# Fitting an antibody to the UPF0102 protein EW093_15355

The site on EW093_15355, a UPF0102 protein from Spirochaetaceae, mixes exposed nonpolar side chains with charges of both signs across a helix, strands and loops. An antibody Fv must cover the former while accommodating the latter. All structures and binding effects described here are computed, not measured.

Target sequence: MGSYEKGYSGESCACEYLKKKNYDIIKRNFRCRYGEVDIIIYKDGELAFVEVKTWDTLDSFDLSYVINRKKQKRITNASAVFLRDYKGEYTSIRFDVLLLKSNKTVFEYYTNIYMENGLP

Starting Fv: VH: EVQLVESGGGLVQPGGSLRLSCAASGFTISDYLIHWVRQAPGKGLEWVAYIIPSWEEEYYADSVKGRFTISADTSKNTAYLQMNSLRAEDTAVYYCARSRAMPFFLGGGEVYWGQGTLVTVSS VL: DIQMTQSPSSLSASVGDRVTITCRASQSVKIFLAWYQQKPGKAPKLLIYSASKLQSGVPSRFSGSRSGTDFTLTISSLQPEDFATYYCQQNFILSPPTFGQGTKVEIK

A model of the two together, with the target as the first chain:
Amino acid sequence: MGSYEKGYSGESCACEYLKKKNYDIIKRNFRCRYGEVDIIIYKDGELAFVEVKTWDTLDSFDLSYVINRKKQKRITNASAVFLRDYKGEYTSIRFDVLLLKSNKTVFEYYTNIYMENGLP
Amino acid sequence: EVQLVESGGGLVQPGGSLRLSCAASGFTISDYLIHWVRQAPGKGLEWVAYIIPSWEEEYYADSVKGRFTISADTSKNTAYLQMNSLRAEDTAVYYCARSRAMPFFLGGGEVYWGQGTLVTVSS
Amino acid sequence: DIQMTQSPSSLSASVGDRVTITCRASQSVKIFLAWYQQKPGKAPKLLIYSASKLQSGVPSRFSGSRSGTDFTLTISSLQPEDFATYYCQQNFILSPPTFGQGTKVEIK
């Protein structure tokens, strides 16, 4: 609760970045009983579920530690609930992480982070 | 390593009851979806039920609704299928299977099946 | 429940043949369809997930495709170890999954 304003502000910057990359923003701040997803985007038949994190000194080489198993579980839970009711057509889905600096600039955008073997 | 071991099958008369167990090892069942799937002799696969243990939600095939109850005991890392009012058409090998708790299917490497346990419903 | 209509129920083929098996869903399941292989006395083995994704360790001669509610499993060049029964399974998210009735592939 205490970080709502900060999270919302950073999320808006992430959405602007993604729009500049020609993604359609399908939903923001999707929440259900079992988890939440920050941004859901669409492009060329693919839905992406994006986690936005703010990091001042993140070493991008350490990405595998950015999303723990508990957070991964929450994102995938919420994504399932969203997809059950979603009427749009798609041919694939993926999960992404978008990293922001505290000055609200995009530091890195990592796509498809939950491959077959997943992150830890 | 991941294992699912079914037990509790046997011979039972029509109208009787039986409780199947699916003991899991190598993973925590609350992180996954646990299914029961059955196969009558010489017939195809029929999904029976699944449970999402972390959500405490259960879903059933129409053919077993009201007669079967799936449950999980996370402290014993075991899922159960309570079968009541058994009928001859319930005769089958019953498999326990694991899938991702959420069906994002990031890779089918998360799907595992047990060896099955035979249930025979006969007079 | 979503019904899966699988065809054919059986077929005879020779090693090296191209084999095609189809399933039709009674309503949209999007991409959430799997193909399984089962040999007598064994649990089913996953071949294809998400309609067209090959499971790790499955030979590349297996492929899956989707057109709307129609799904196809193709074996490009049948091998001796491929004689088995094949099932499609819809696993649409948070819905009761259902199987097709199966297709037995027999040696000619």

H: and L: mark the antibody's heavy and light chains, and residues without a prefix belong to the target. Numbering is sequential along each chain.

## Trial 1: H:S54K + L:I93T

H:Ser54 in CDR-H2 grazes Lys73, while L:Ile93 in CDR-L3 rests on Ala80 and Arg84. The variant ranks far worse than the starting design, and no reliable pose emerges. Repulsion from Lys73 or a smaller, more polar side chain against the helix could be responsible.

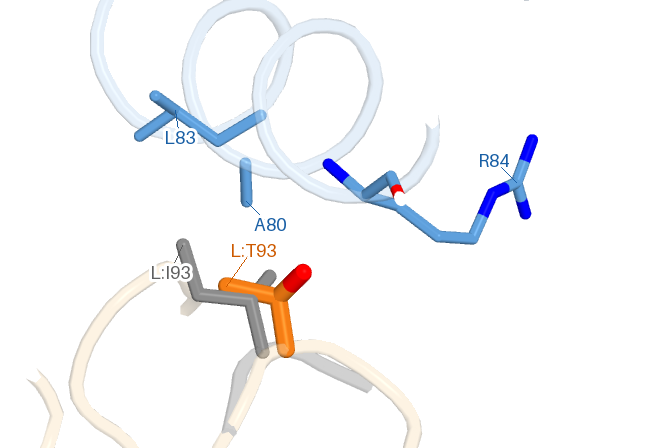
L:I93T near Ala80, Leu83 and Arg84, with the old side chain gray, the new one orange and target residues blue. Dashes in these pictures mark polar contacts in a single prediction; a bond that most other predictions lack is treated as absent in the text.

## Trial 2: H:D31S + H:W55F

H:Asp31 in CDR-H1 forms a salt bridge with Lys73, and H:Trp55 lies against Tyr34 and Asn77. These substitutions are expected to reduce affinity sharply. The complex cannot be modelled with confidence, perhaps because a charge pair and some aromatic surface disappear together.

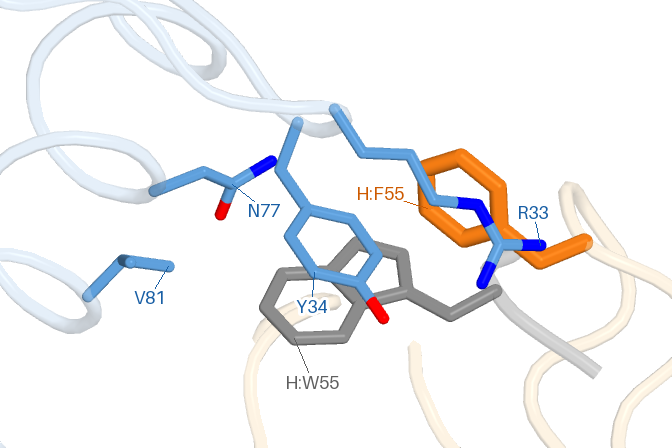
H:W55F beside Arg33, Tyr34, Asn77 and Val81.

## Trial 3: H:S54R + L:Y49H

H:Ser54 borders Lys73, and the framework residue L:Tyr49 hydrogen-bonds to Glu116. The pair is far inferior by the score, with an uncertain binding mode. Again a positive charge arrives near Lys73, though the shorter histidine may also fail to reach Glu116.

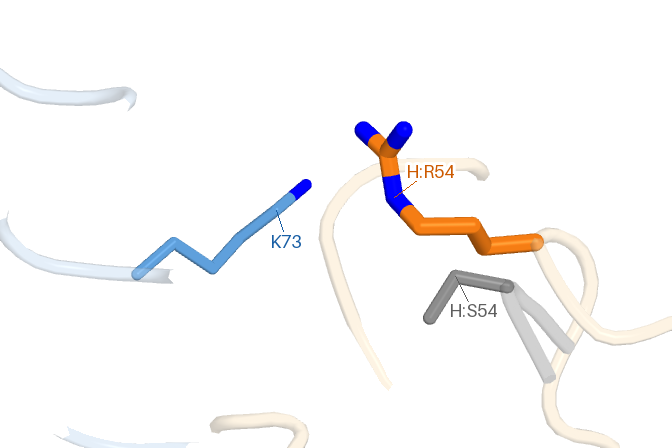
H:S54R next to Lys73.

## Trial 4: H:S30R + L:S95V

H:Ser30 brushes Lys73, and L:Ser95 has no stable partner. The ranking is essentially unchanged, so the starting design remains the current lead. Neither new side chain settles on the target, which probably explains the tolerance, although H:Met102 adds contacts with Ser79 and Phe95.

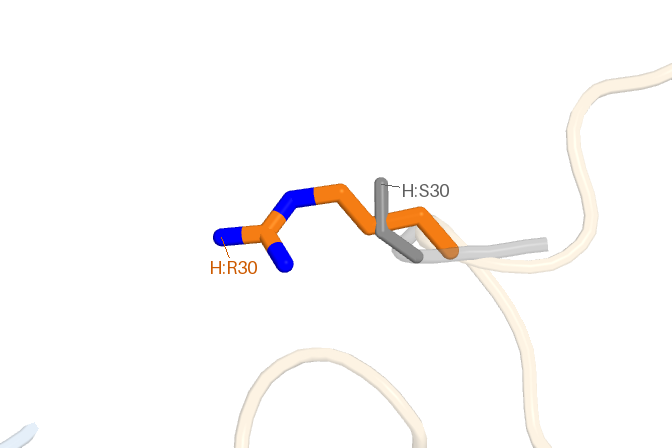
H:S30R, with no target residue near enough to draw.

## Trial 5: L:K30L + L:L94Y

L:Lys30 in CDR-L1 hydrogen-bonds to the backbone of Lys87 and Gly88, pairs with Glu89 and leans on Tyr90. L:Leu94 covers Ala80, Val81 and Arg84. Replacing both is expected to hurt greatly, and yields no dependable pose. Leucine cannot reproduce the lysine's polar bonds, and tyrosine may crowd the helix.

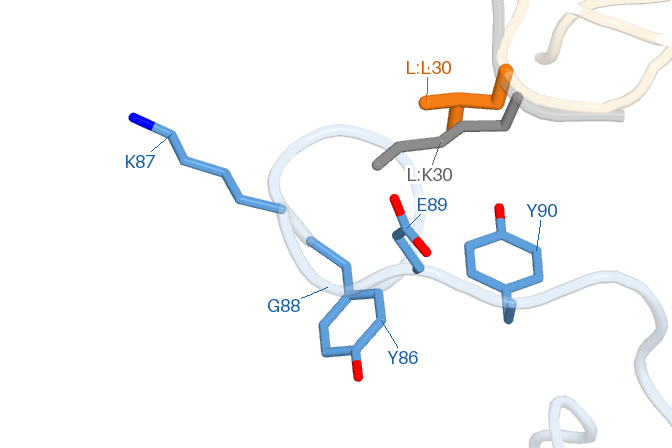
L:K30L at the loop from Tyr86 to Tyr90.

## Trial 6: H:D31R + H:E57M

H:Asp31 pairs with Lys73, and H:Glu57 hydrogen-bonds to Tyr34. This variant ranks worse. H:Arg31 lands near the like-charged Arg69, while H:Met57 only skims Tyr34. The pose shifts, bringing H:Trp55 onto Val81 and taking H:Phe104 off Ile93. Both charge reversal and the lost hydrogen bond are plausible causes.

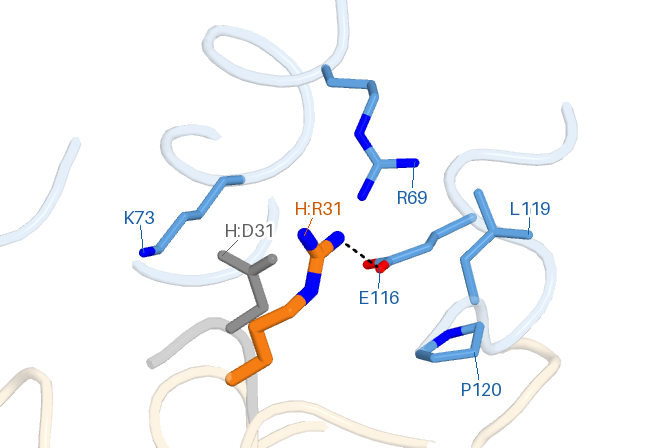
H:D31R with Arg69, Lys73 and Glu116.

## Trial 7: H:A101L + H:M102L

In CDR-H3, H:Ala101 makes no lasting contact and H:Met102 touches Ala80. The double substitution is expected to enhance affinity greatly and becomes the current lead.

Both leucines sit on Ala80, and H:Leu102 also meets Ser79. Elsewhere, H:Ser30 gains a backbone hydrogen bond with Lys73, and H:Glu110 hydrogen-bonds to Asn117. The small helix residues probably leave room that branched nonpolar side chains fill well, but neither leucine is tested alone.

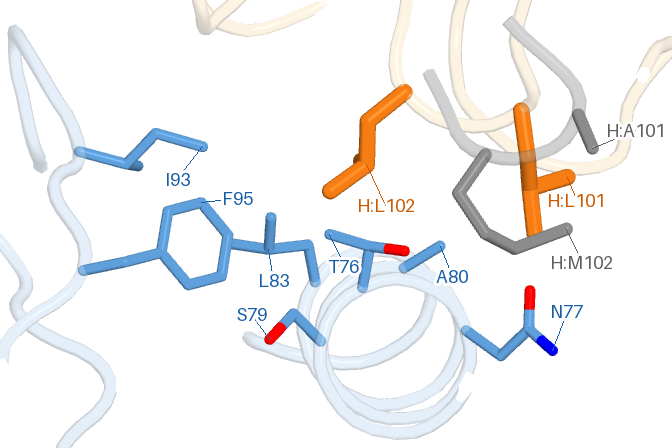
H:A101L + H:M102L near Thr76, Ser79, Ala80 and Leu83.

## Trial 8: H:W55L + H:F105T

H:Trp55 contacts Tyr34 and Asn77, while H:Phe105 in CDR-H3 spans Thr76, Ile93 and Phe95. The result is inferior to the current lead by the score. H:Leu55 keeps the tryptophan's partners, but H:Thr105 retains only Phe95. Despite some new contacts, the recently gained bonds to Lys73 and Asn117 vanish. Smaller side chains likely cover these surfaces less completely.

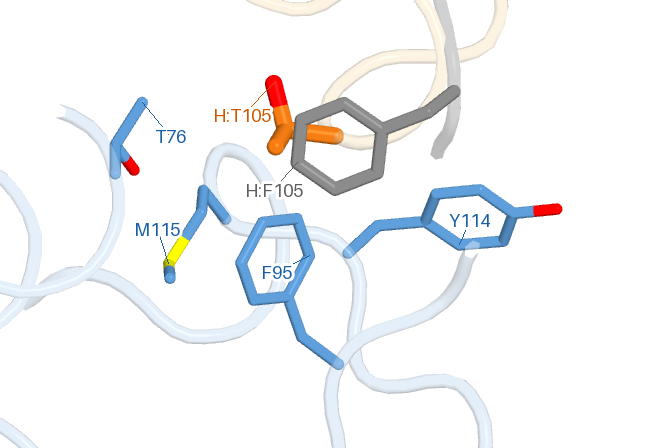
H:F105T near Thr76, Phe95 and Met115, with the old binder laid onto the new pose.

## Trial 9: H:S30Q + H:L106T

H:Ser30 has a backbone hydrogen bond with Lys73, and H:Leu106 rests against Glu116. The variant ranks about level with the current lead and is set aside. H:Gln30 preserves the bond, H:Thr106 lightly meets Gln72 and Tyr114, and H:Glu110 releases Asn117. Neither the leucine's contact nor the Asn117 bond appears essential.

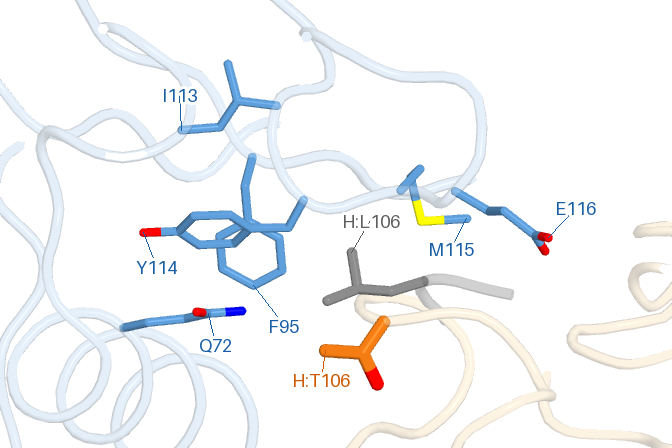
H:L106T among Gln72, Tyr114, Met115 and Glu116.

## Trial 10: H:L106Y + H:E110S

H:Leu106 touches Glu116, while H:Glu110, also in CDR-H3, lies against Asn117 and hydrogen-bonds to it. The substitutions are expected to help, and both join the leucines in the current lead.

H:Tyr106 hydrogen-bonds to Thr76 and lies along Met115 and Glu116, whereas H:Ser110 has no steady partner. H:Phe105 now also reaches Phe49 and Ser79 and forms a backbone-to-backbone hydrogen bond with Met115. Tyrosine may seat the loop more snugly, although removing a negative charge near this acidic segment could contribute.

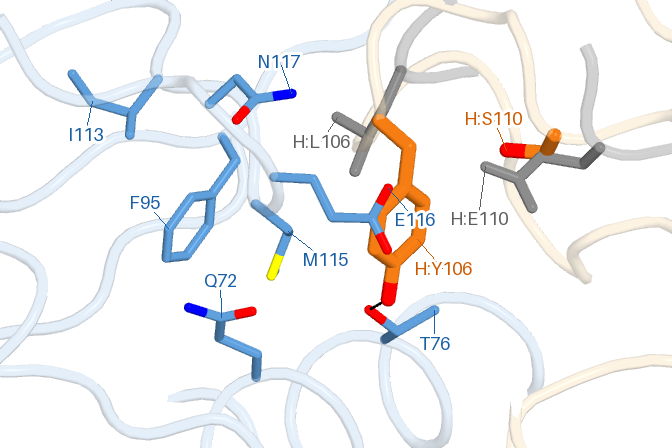
H:L106Y + H:E110S with Thr76, Met115, Glu116 and Asn117.

## Trial 11: H:S54R + L:I93D

H:Ser54 still grazes Lys73, and L:Ile93 now covers Ala80 and Leu83. Predicted affinity falls steeply, and the antibody's placement is unresolved. Aspartate seems ill suited to a nonpolar patch, but every large loss involving L:Ile93 so far also puts a basic residue at H:54, so the causes remain entangled.

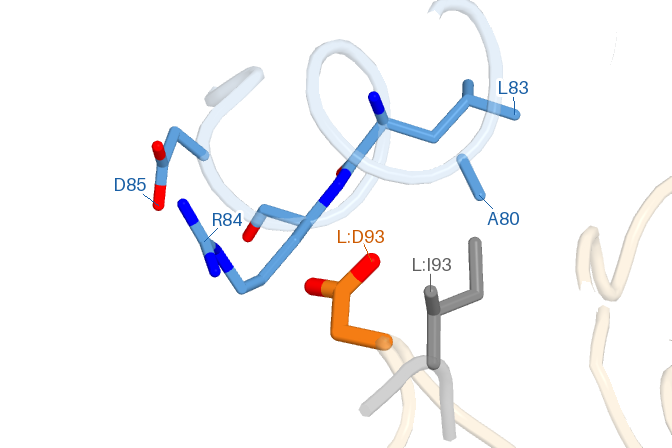
L:I93D near Ala80, Leu83, Arg84 and Asp85, with the variant laid onto the earlier design's pose.

## Trial 12: H:G108S + L:I93P

H:Gly108 in CDR-H3 has no regular contact, and L:Ile93 lies on Ala80 and Leu83. The pair is comparable by the score, leaving the current lead in place. L:Pro93 keeps Ala80, and H:Ser108 skims Glu116 and Asn117.

The pose moves: H:Arg100 loses its salt bridge with Glu116, and H:Phe105 leaves Phe49 and Ser79. New contacts, including H:Leu101 with Asn77 and L:Phe32 with Tyr90, may compensate.

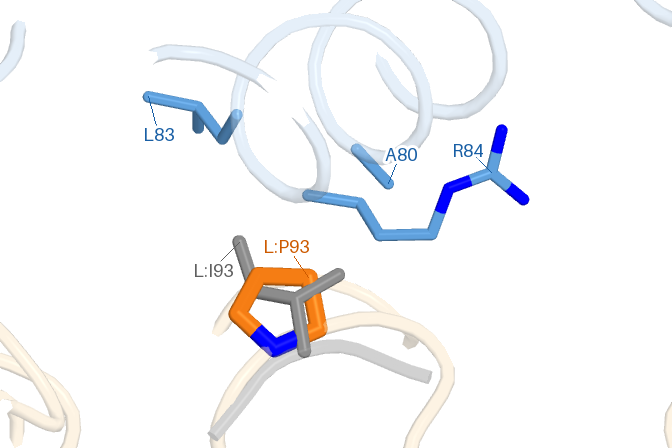
L:I93P beside Ala80, Leu83 and Arg84.

## Trial 13: H:W55L + L:K30T

H:Trp55 rests on Tyr34 and Asn77, and L:Lys30 engages the loop from Lys87 to Tyr90. This combination ranks far worse. H:Leu55 again keeps both partners, but L:Thr30 holds none. The pose shifts, breaking the H:Arg100 salt bridge and drawing H:Leu102 from Ser79 and Leu83 toward Phe95. Both variants lacking L:Lys30 suffer large losses, suggesting that its reach and charge matter.

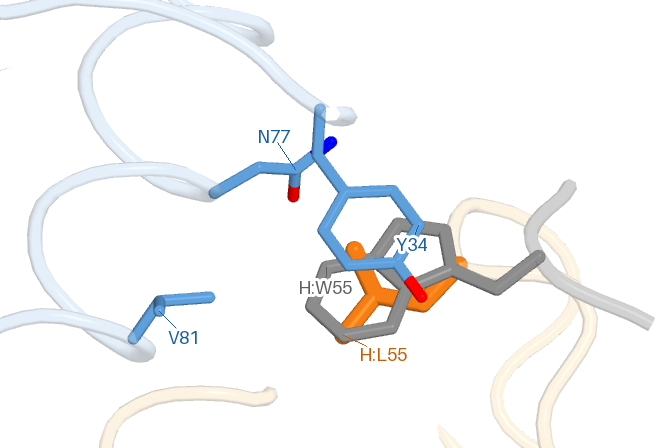
H:W55L with Tyr34, Asn77 and Val81.

## Trial 14: H:Y106F + H:G108S

H:Tyr106 bonds to Thr76 and contacts Met115 and Glu116, while H:Gly108 remains unengaged. The change is expected to reduce affinity. H:Phe106 lies on Tyr114 and Met115 without the hydrogen bond, H:Ser108 finds no lasting partner, and H:Phe105 loses Phe49, Thr76 and Ser79. Since H:G108S also occurs in a neutral trial, the missing hydroxyl is the likelier cause.

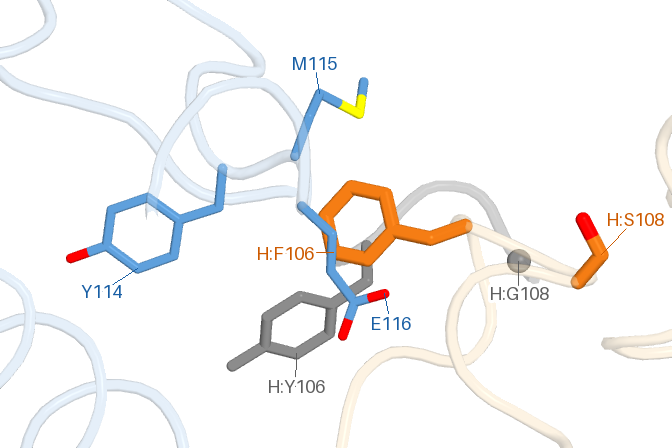
H:Y106F + H:G108S near Tyr114, Met115 and Glu116, with the old binder laid onto the new pose.

## What the target asks of a binder

The best design comes from trial 10 and carries H:A101L + H:M102L + H:L106Y + H:E110S. It ranks far better than the start, with a confidently predicted interface.

Final Fv: VH: EVQLVESGGGLVQPGGSLRLSCAASGFTISDYLIHWVRQAPGKGLEWVAYIIPSWEEEYYADSVKGRFTISADTSKNTAYLQMNSLRAEDTAVYYCARSRLLPFFYGGGSVYWGQGTLVTVSS VL: DIQMTQSPSSLSASVGDRVTITCRASQSVKIFLAWYQQKPGKAPKLLIYSASKLQSGVPSRFSGSRSGTDFTLTISSLQPEDFATYYCQQNFILSPPTFGQGTKVEIK

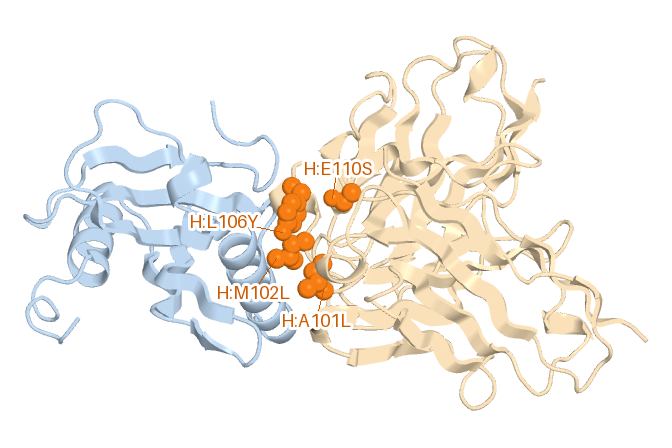
The final complex, with the target pale blue, the binder pale orange and side chains that differ from the start as orange spheres.

The predictions favor a nonpolar center built from CDR-H3: leucines at H:101 and H:102 over Ala80, H:Phe104 on Ile93, and H:Phe105 reaching Phe49, Phe95 and Met115. Beside them, H:106 appears best served by a ring that can also hydrogen-bond to Thr76. H:Trp55, L:Ile93 and L:Leu94 extend the coverage along the helix, though proline is tolerated at L:93.

At the rim, they favor complementary polar groups: H:Asp31 for Lys73, H:Glu57 for Tyr34, H:Arg100 for Glu116, and L:Lys30 and L:Arg66 for Glu89 and the neighboring backbone.

Because every trial pairs substitutions, individual preferences remain inferences. The predictions argue against positive charge at H:31 or H:54, smaller side chains at H:55 or H:105, polar ones at L:93, and giving up the lysine at L:30.